# Nanobody edits against an endonuclease domain-containing protein

The target is an endonuclease domain-containing protein from Saprospirales.

Target sequence: MSYKTVLELARWMRTNPTPAEQIFWSKVRNKKFYGLKFYRQYIIEHSNILGSKSFFISDFYCHQGKTIIEIDGDIHHYQMEYDQLREERLIEMEYNILRFENDLVLNNWNAVESELKRKLLL

Starting nanobody, numbered sequentially along the chain: QVQLVESGGGLVQAGGSLRLSCAASGSISSILILGWYRQAPGKERELVAAIRIENGSLYYADSVKGRFTISRDNAKNTVYLQMNSLKPEDTAVYYCAAILSRFLDFYWGQGTQVTVSS

A model of the two together, with the target as the first chain:
């Protein structure tokens, strides 16, 4: 997979967010969340096998705590087993992964905010 | 775990139209992005059009905007590419692609040839 293709996908998803992604971004953009900078559709190279690179695109990323943030819809629940070994690869690379359900982001930002504070500001 | 079967390619004169179809089967509930890439001889495979399944948002490469339309039949797990006002530079093998996860695992169809004669 070329990095150019990964960039095109990331840029497209940044400009075409889901409703939950849009709400999350509205709360954290421009360092509004306790001065922390968040990135959207952040690209991580997680392997390079004989020059063949593999990438992950997170929904959000914060350098504080090297933290990946995933906003999970219905599709993600069906993919959990498929992705399990690759998530372990990210953990081996010392990334932390926070997951929020779409409904929580859409309907209960206070709960999302509390978990973010607990993980990012301790 | 996903199988993709393309159809609808062929030879067409410039200005003509074709409709490509791609039927997805297998672990299709996991598909994040479904779309079309193309590869002309000696060129890299390039993204043409795609649908983000979660929110229905559409992507078109600049070279095809206004001429190509991607659509999806959810009941049949089929994606279509309506190609209008075809040009010789649209000549390529067109590949259906499914991206199953944020780890960017691509599943590819076998490809269907589109040839646009002047």
């Amino acid at each position: 997979m070329s990095y150019k293709t990964v960039l095109e996908l990331a840029r497209w998803m940044r400009t075409n967010p889901t409703p939950a992604e849009q709400i999350f971004w509205s709360k954290v953009r421009n360092k509004k969340f306790y001065g922390l900078k968040f990135y959207r559709q952040y690209i991580i190279e997680h392997s390079n096998i004989l020059g063949s690179k593999s990438f992950f695109i997170s929904d959000f990323y914060c350098h504080q705590g090297k933290t990946i943030i995933e906003i999970d819809g219905d599709i993600h629940h069906y993919q959990m087993e498929y992705d399990q070994l690759r998530e372990e690869r990210l953990i081996e690379m010392e990334y932390n992964i926070l997951r929020f359900e779409n409904d929580l982001v859409l309907n209960n930002w206070n709960a999302v905010e509390s978990e973010l504070k607990r993980k990012l500001l301790l | 775990q996903v199988q993709l079967v393309e159809s609808g390619g062929g030879l067409v004169q410039a200005g003509g139209s074709l409709r490509l179809s791609c039927a997805a089967s297998g672990s299709i509930s996991s598909i994040l992005i479904l779309g079309w890439y193309r590869q002309a001889p000696g060129k890299e495979r390039e993204l043409v059009a795609a649908i983000r399944i979660e929110n229905g948002s559409l992507y078109y490469a600049d070279s095809v905007k206004g001429r190509f339309t991607i659509s999806r039949d959810n009941a049949k797990n089929t994606v279509y590419l309506q190609m209008n006002s075809l040009k010789p530079e649209d000549t390529a093998v067109y590949y259906c692609a499914a991206i199953l996860s944020r780890f960017l695992d691509f599943y590819w169809g076998q490809g269907t040839q589109v040839t646009v004669s002047s």

Every structure and outcome here is computed, with effects drawn from comparing predicted interfaces rather than from measurement.

## The CDR3 loop

The first mutant carries Arg102→Thr in the nanobody's CDR3, and it ranks lower than the starting design. Arg102 forms salt bridges with the target's Glu21 and Asp59, hydrogen-bonds to its Gln41, and rests against its strand residues Phe56 and Ile57. Threonine keeps the packing on target Phe56 and the backbone pairing with Ile57, but is too short and uncharged to serve the acidic residues. Losing that polar network probably explains the drop. The starting design remains the incumbent, the best so far.

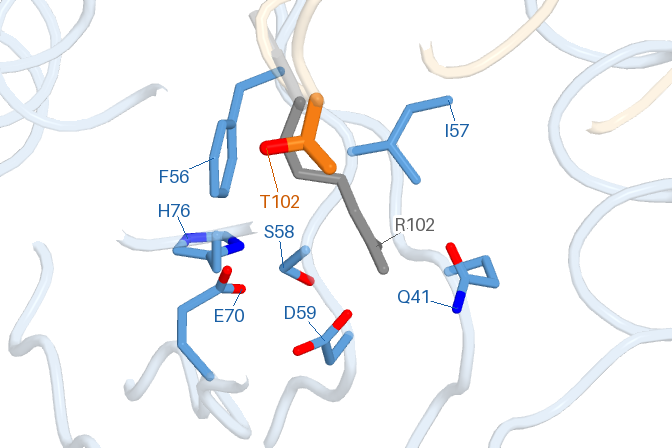
Arg102→Thr near target Gln41, Phe56, Ile57 and Asp59, with the old side chain in gray, the new one in orange and target residues in blue. Here and below, any dashes link polar atoms that lie close in one sampled model; the text follows the consensus of the predictions, so the two can differ.

Asp105→Asn, further along CDR3, gives a better predicted binder. The aspartate lies against the target's Tyr82 and pairs with its Arg86, but also sits close to its negatively charged Asp83. Asparagine, similar in shape but neutral, keeps the Tyr82 contact and sheds both the salt bridge and the repulsion. A charge held so near target Asp83 seems to cost more than it earns. Asn105 is carried forward.

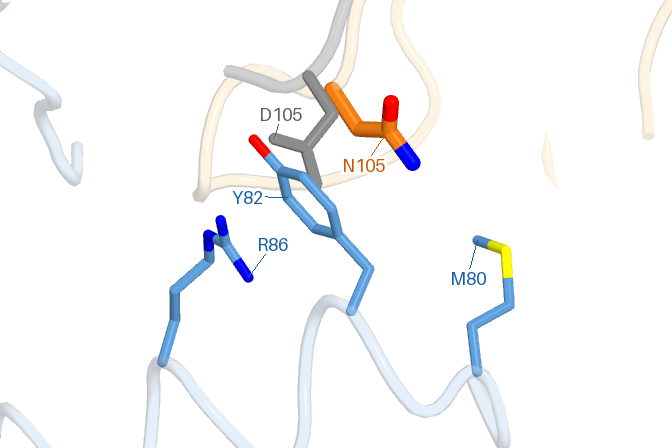
Asp105→Asn with target Met80, Tyr82 and Arg86.

Next door, Phe106→Tyr scores above the incumbent and takes its place. Either ring leans on the target's Met1, and the added hydroxyl finds no hydrogen-bond partner on the target. Meanwhile, the nanobody's Ile99 trades its contact with target Leu9 for one with Met1. These small changes do not clearly explain the gain.

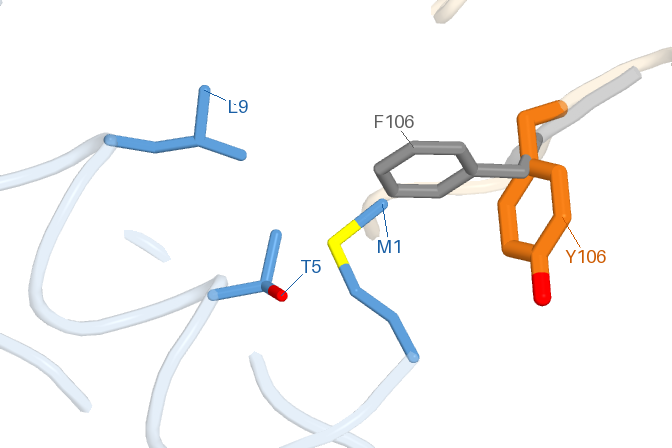
Phe106→Tyr with target Met1, Thr5 and Leu9.

## The arginines of CDR2 and CDR3

The next mutant combines Arg52→Asn in CDR2 with Arg102→Val in CDR3, and predicted binding is far weaker. In the incumbent, Arg52 lies against the target's Trp12 and Met13, hydrogen-bonds to the backbone of its Asn16, and shares its Glu21 with the nanobody's Arg102. Neither replacement offers an arginine's reach or charge. The mutant has no reliably predicted placement on the target, so its contacts cannot be read, and the loss cannot be divided between the edits. Both are dropped.

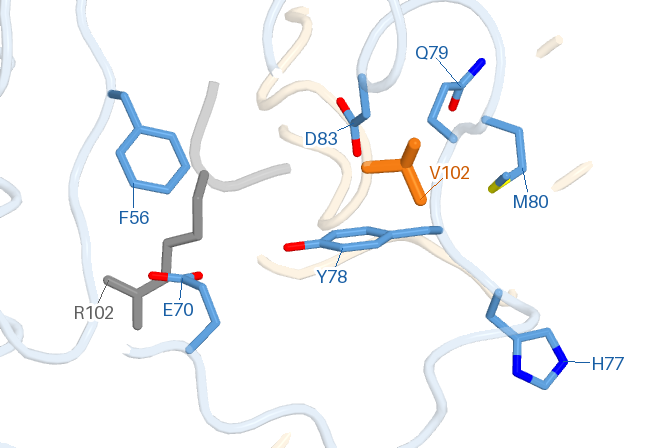
Arg102→Val, with the mutant laid onto the earlier design's pose, near target Phe56, Glu70, His77 and Asp83.

## The edge of CDR1

Ser29→Asp in CDR1 ranks level with the incumbent. Neither serine nor aspartate holds a lasting contact with the target, so the new charge has no evident partner. Elsewhere, the nanobody's Ile99 regains its contact with target Leu9, to no apparent benefit. Ser29 stays.

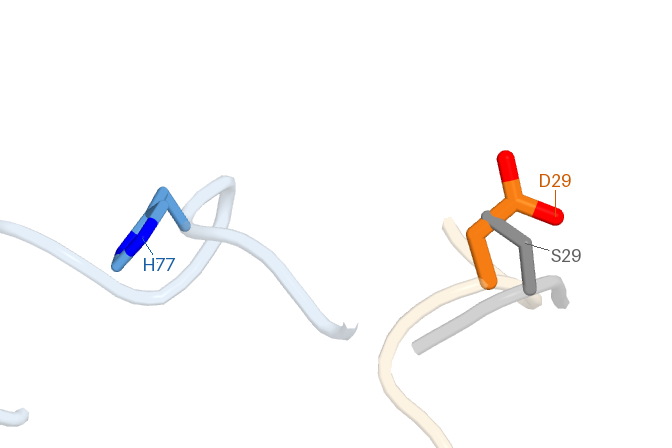
Ser29→Asp with target His77.

Ile28→Val, one position earlier, also leaves predicted binding essentially unchanged. Both side chains stay clear of the target, so trimming a carbon presumably takes nothing from the interface. The incumbent keeps its isoleucine.

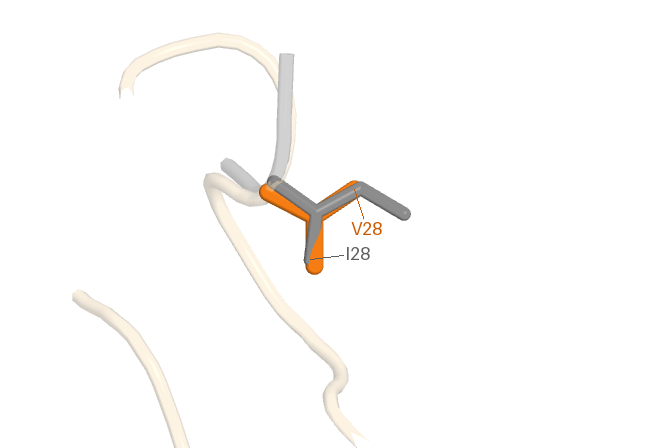
Ile28→Val, with no target residue close enough to be drawn.

## Along the target's first helix

With Tyr59→Arg in CDR2, the mutant scores about the same as the incumbent. Tyrosine rests on the target's Trp12, and arginine preserves that contact while adding a salt bridge to its Glu8. The nanobody's Ser57 also gains hydrogen bonds to target Trp12 and Asn16. Against this, its Leu58 loses a backbone hydrogen bond to target Trp12, its Tyr37 leaves target Thr5, and its Glu54 loses a hydrogen bond to target Asn102 and comes near the like-charged Glu21. Gains and losses may simply cancel, and the edit is not kept.

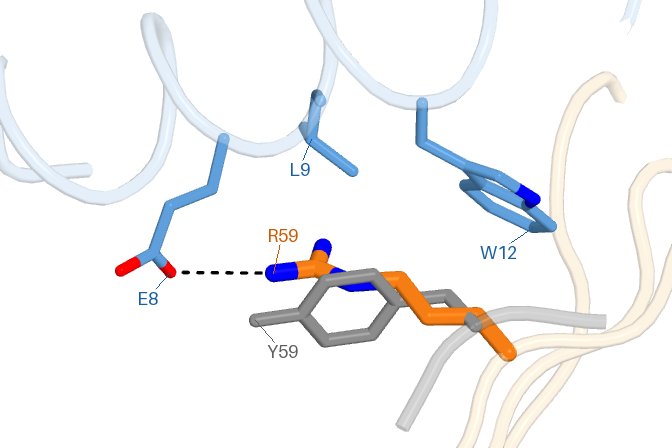
Tyr59→Arg with target Glu8, Leu9 and Trp12.

Tyr59→Phe makes no real difference to the ranking either. The ring still meets the target's Trp12 and now also touches its Glu8. The hydroxyl appears dispensable, and what all the residues tried here share is a large side chain that can lie against the tryptophan. Tyr59 remains.

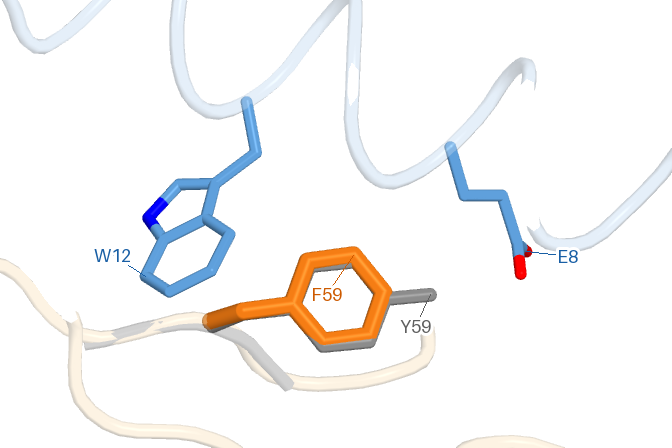
Tyr59→Phe with target Glu8 and Trp12.

Back in CDR3, Tyr106→Lys is neither a better nor a poorer predicted binder. Lysine's hydrocarbon stem can lie along the target's Met1 as the ring does, so aromaticity looks unnecessary. Tyrosine and lysine both have a polar tip that phenylalanine lacks, which might suit this spot, though no contact confirms it. The incumbent keeps Tyr106.

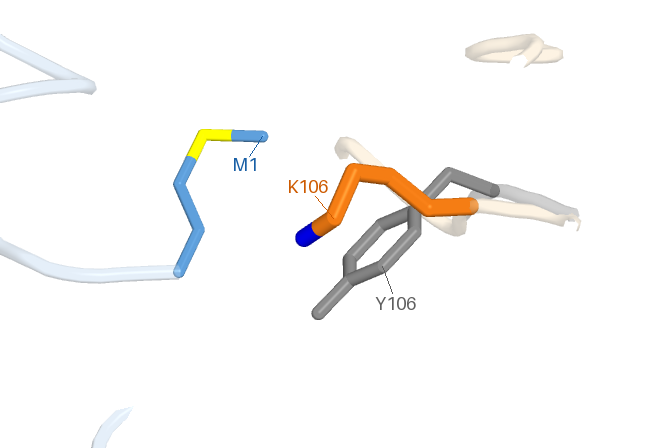
Tyr106→Lys with target Met1.

Ser57→Tyr and Leu58→Gly, made together in CDR2, rank far lower than the incumbent. The local contacts survive: position 57 still touches the target's Asn16, and the backbone at 58 still hydrogen-bonds to its Trp12. The losses lie further off, where the nanobody's Tyr37, Ile99 and Arg102 come away from target Thr5, Met1 and Met13, respectively. A bulky ring beside a flexible glycine may change how the nanobody sits on the helix, but neither edit is tested alone. Both are discarded.

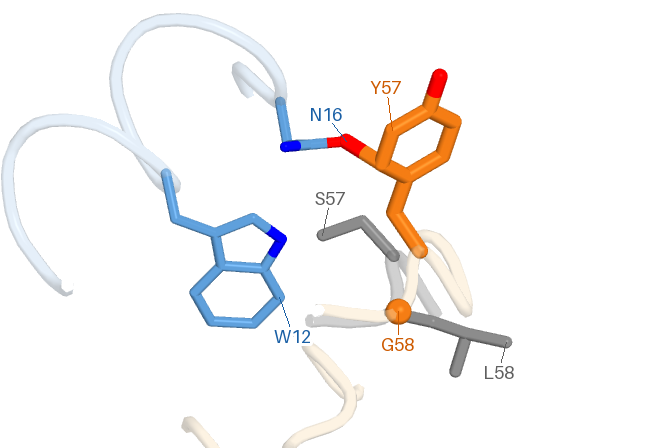
Ser57→Tyr and Leu58→Gly with target Trp12 and Asn16.

Another CDR2 pair, Arg52→Tyr with Ser57→Gly, scores far below the incumbent. Tyrosine lies against the target's Trp12 and Asn16, but lacks the arginine's salt bridge to Glu21, its hydrogen bond to the Asn16 backbone and its packing on Met13. Gly57 only grazes target Trp12 and Asn16, and the nanobody's Glu54 and Leu104 lose contact with target Asn102 and Met1, respectively. The missing salt bridge is a plausible cause, although the glycine may contribute too. The incumbent stands.

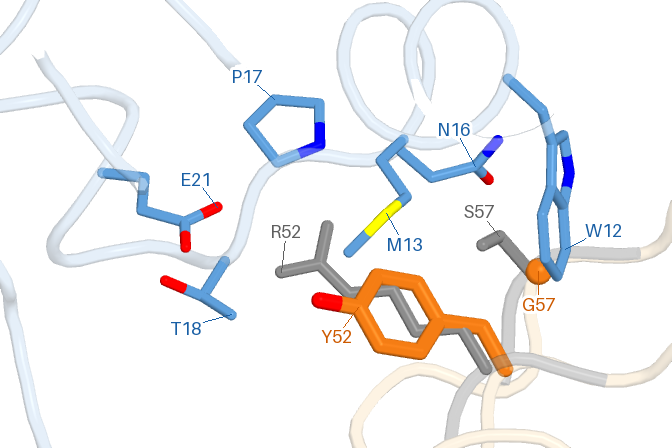
Arg52→Tyr and Ser57→Gly with target Trp12, Met13, Asn16 and Glu21.

## CDR1 and the flanks of CDR3

Ser29→Asp returns alongside Leu32→Phe in CDR1, and predicted binding is stronger. Asp29 merely brushes the target's His77. Leu32 has no consistent contact, whereas the larger phenylalanine reaches the target's Met13, whose flexible, sulfur-containing side chain suits an aromatic partner. The nanobody's Arg102 gives up its own contact with that methionine, and its Arg52 loses the hydrogen bond to the target's Asn16 backbone. Since Ser29→Asp alone made no difference, Phe32 is the likelier source of the gain, though the two could cooperate. Both edits enter the new incumbent.

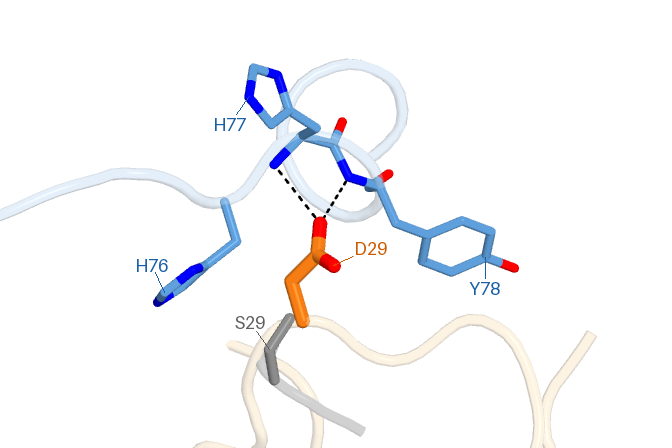
Ser29→Asp, with the old binder laid onto the new pose, near target His76, His77 and Tyr78.

Tyr107→Phe, at the end of CDR3, ranks alongside this incumbent. The tyrosine hydrogen-bonds to the target's Tyr82 in the starting design, but by now it has no persistent contact, and neither does phenylalanine. Removing the hydroxyl therefore seems to cost nothing. Tyr107 stays.

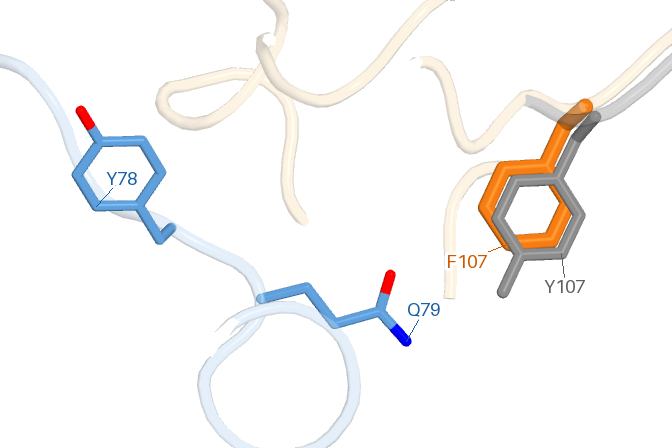
Tyr107→Phe with target Tyr78 and Gln79.

Leu100→Gly in CDR3 also scores on a par with the incumbent. The leucine, which touches the target's Tyr82 in the starting design, no longer engages the target steadily, and glycine does not either. The neighbouring Ile99 slips off target Met1 without an evident penalty. Even a whole side chain appears expendable here, but the edit brings no gain and is not carried forward.

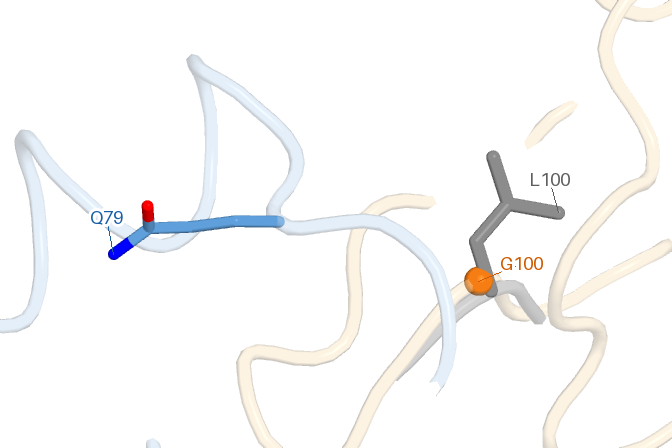
Leu100→Gly with target Gln79.

## Beside the target's Glu21 and Arg86

Arg52→Lys in CDR2 gives a far poorer predicted binder. Lysine keeps the positive charge and still lies against the target's Trp12 and Met13, but it makes no salt bridge with Glu21. The nanobody's Asn55 also loses its packing on target Thr18. This single edit suggests that charge alone is not enough: arginine's longer reach and broad, flat guanidinium group probably let it engage the glutamate while its stem stays on the helix. Arg52 is retained.

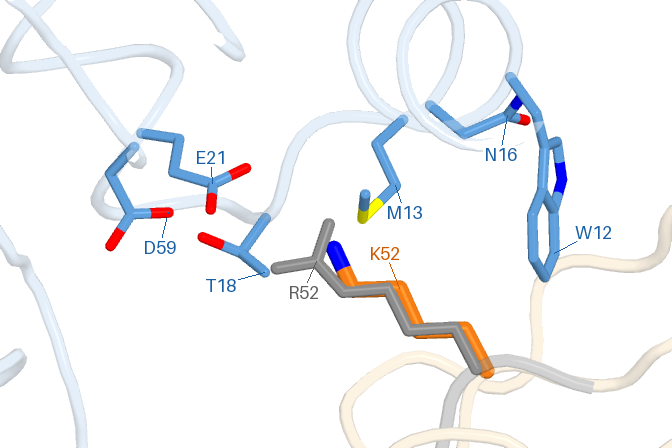
Arg52→Lys with target Trp12, Met13, Thr18 and Glu21.

With Asn105→Glu in CDR3, predicted binding holds about steady. Asparagine rests on the target's Tyr82, whereas glutamate lies against its Arg86 and forms a salt bridge there. In CDR1, the nanobody's Ser30 picks up a contact with target Tyr78. Unlike the original aspartate, glutamate shows no close approach to target Asp83, perhaps because the longer side chain carries the charge clear. The trouble with aspartate thus seems to be where its charge sits. Asn105 stays.

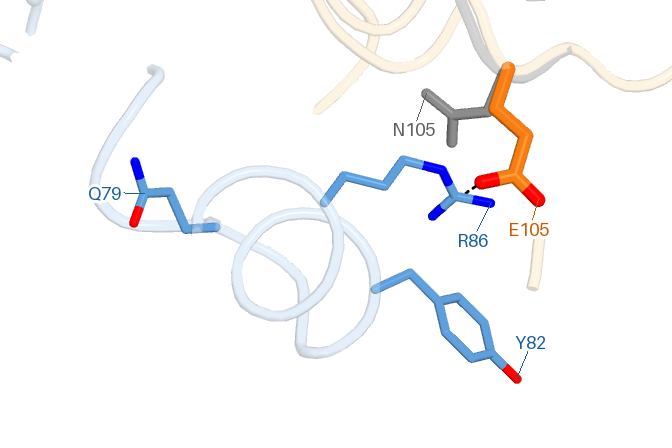
Asn105→Glu with target Gln79, Tyr82 and Arg86.

## The whole interface

The best design overall carries Ser29→Asp, Leu32→Phe, Asp105→Asn and Phe106→Tyr. It ranks far higher than the starting nanobody, and its interface is predicted with confidence.

Final nanobody: QVQLVESGGGLVQAGGSLRLSCAASGSIDSIFILGWYRQAPGKERELVAAIRIENGSLYYADSVKGRFTISRDNAKNTVYLQMNSLKPEDTAVYYCAAILSRFLNYYWGQGTQVTVSS

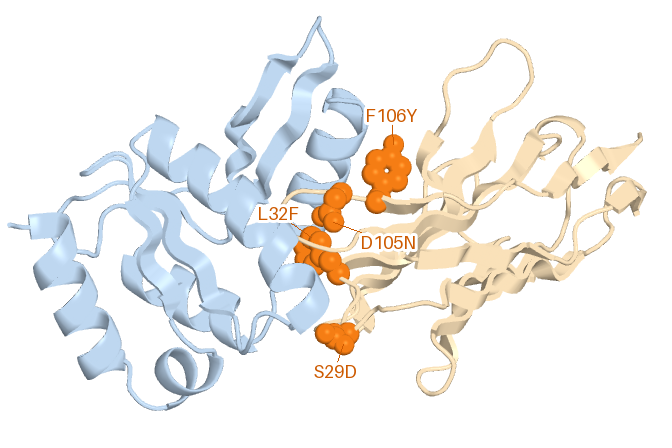
The whole final complex, with the target in pale blue, the nanobody in pale orange and the side chains that differ from the start as orange spheres.

The predictions favor arginine at nanobody positions 52 and 102. Arg52 spans the target's Trp12, Met13 and Glu21, while Arg102 ties together its Glu21, Gln41 and Asp59 and pairs with the backbone of its Ile57. Every mutant that replaces either arginine ranks lower, even with lysine at 52.

Around these, the models favor nonpolar packing. An aromatic ring at nanobody position 32 appears to suit target Met13, and tyrosine, phenylalanine or arginine at 59 can cover target Trp12. The nanobody's Phe103 lies against target Phe56 and the helix from Asp83 to Leu90, and its Leu104 meets target Met1, Val6, Phe55 and Ile57. Neither of these last two is edited, so their importance is inferred from contacts alone.

At nanobody position 105, the predictions favor asparagine or glutamate over an aspartate close to target Asp83. At 106, they favor tyrosine over phenylalanine beside target Met1, with lysine doing about as well as tyrosine. Positions 28, 29, 100 and 107 tolerate the edits tried. The predictions argue against changing nanobody Ser57 and Leu58 together to tyrosine and glycine, and against counting on a new salt bridge for improvement, since those to target Glu8 and Arg86 bring no net gain.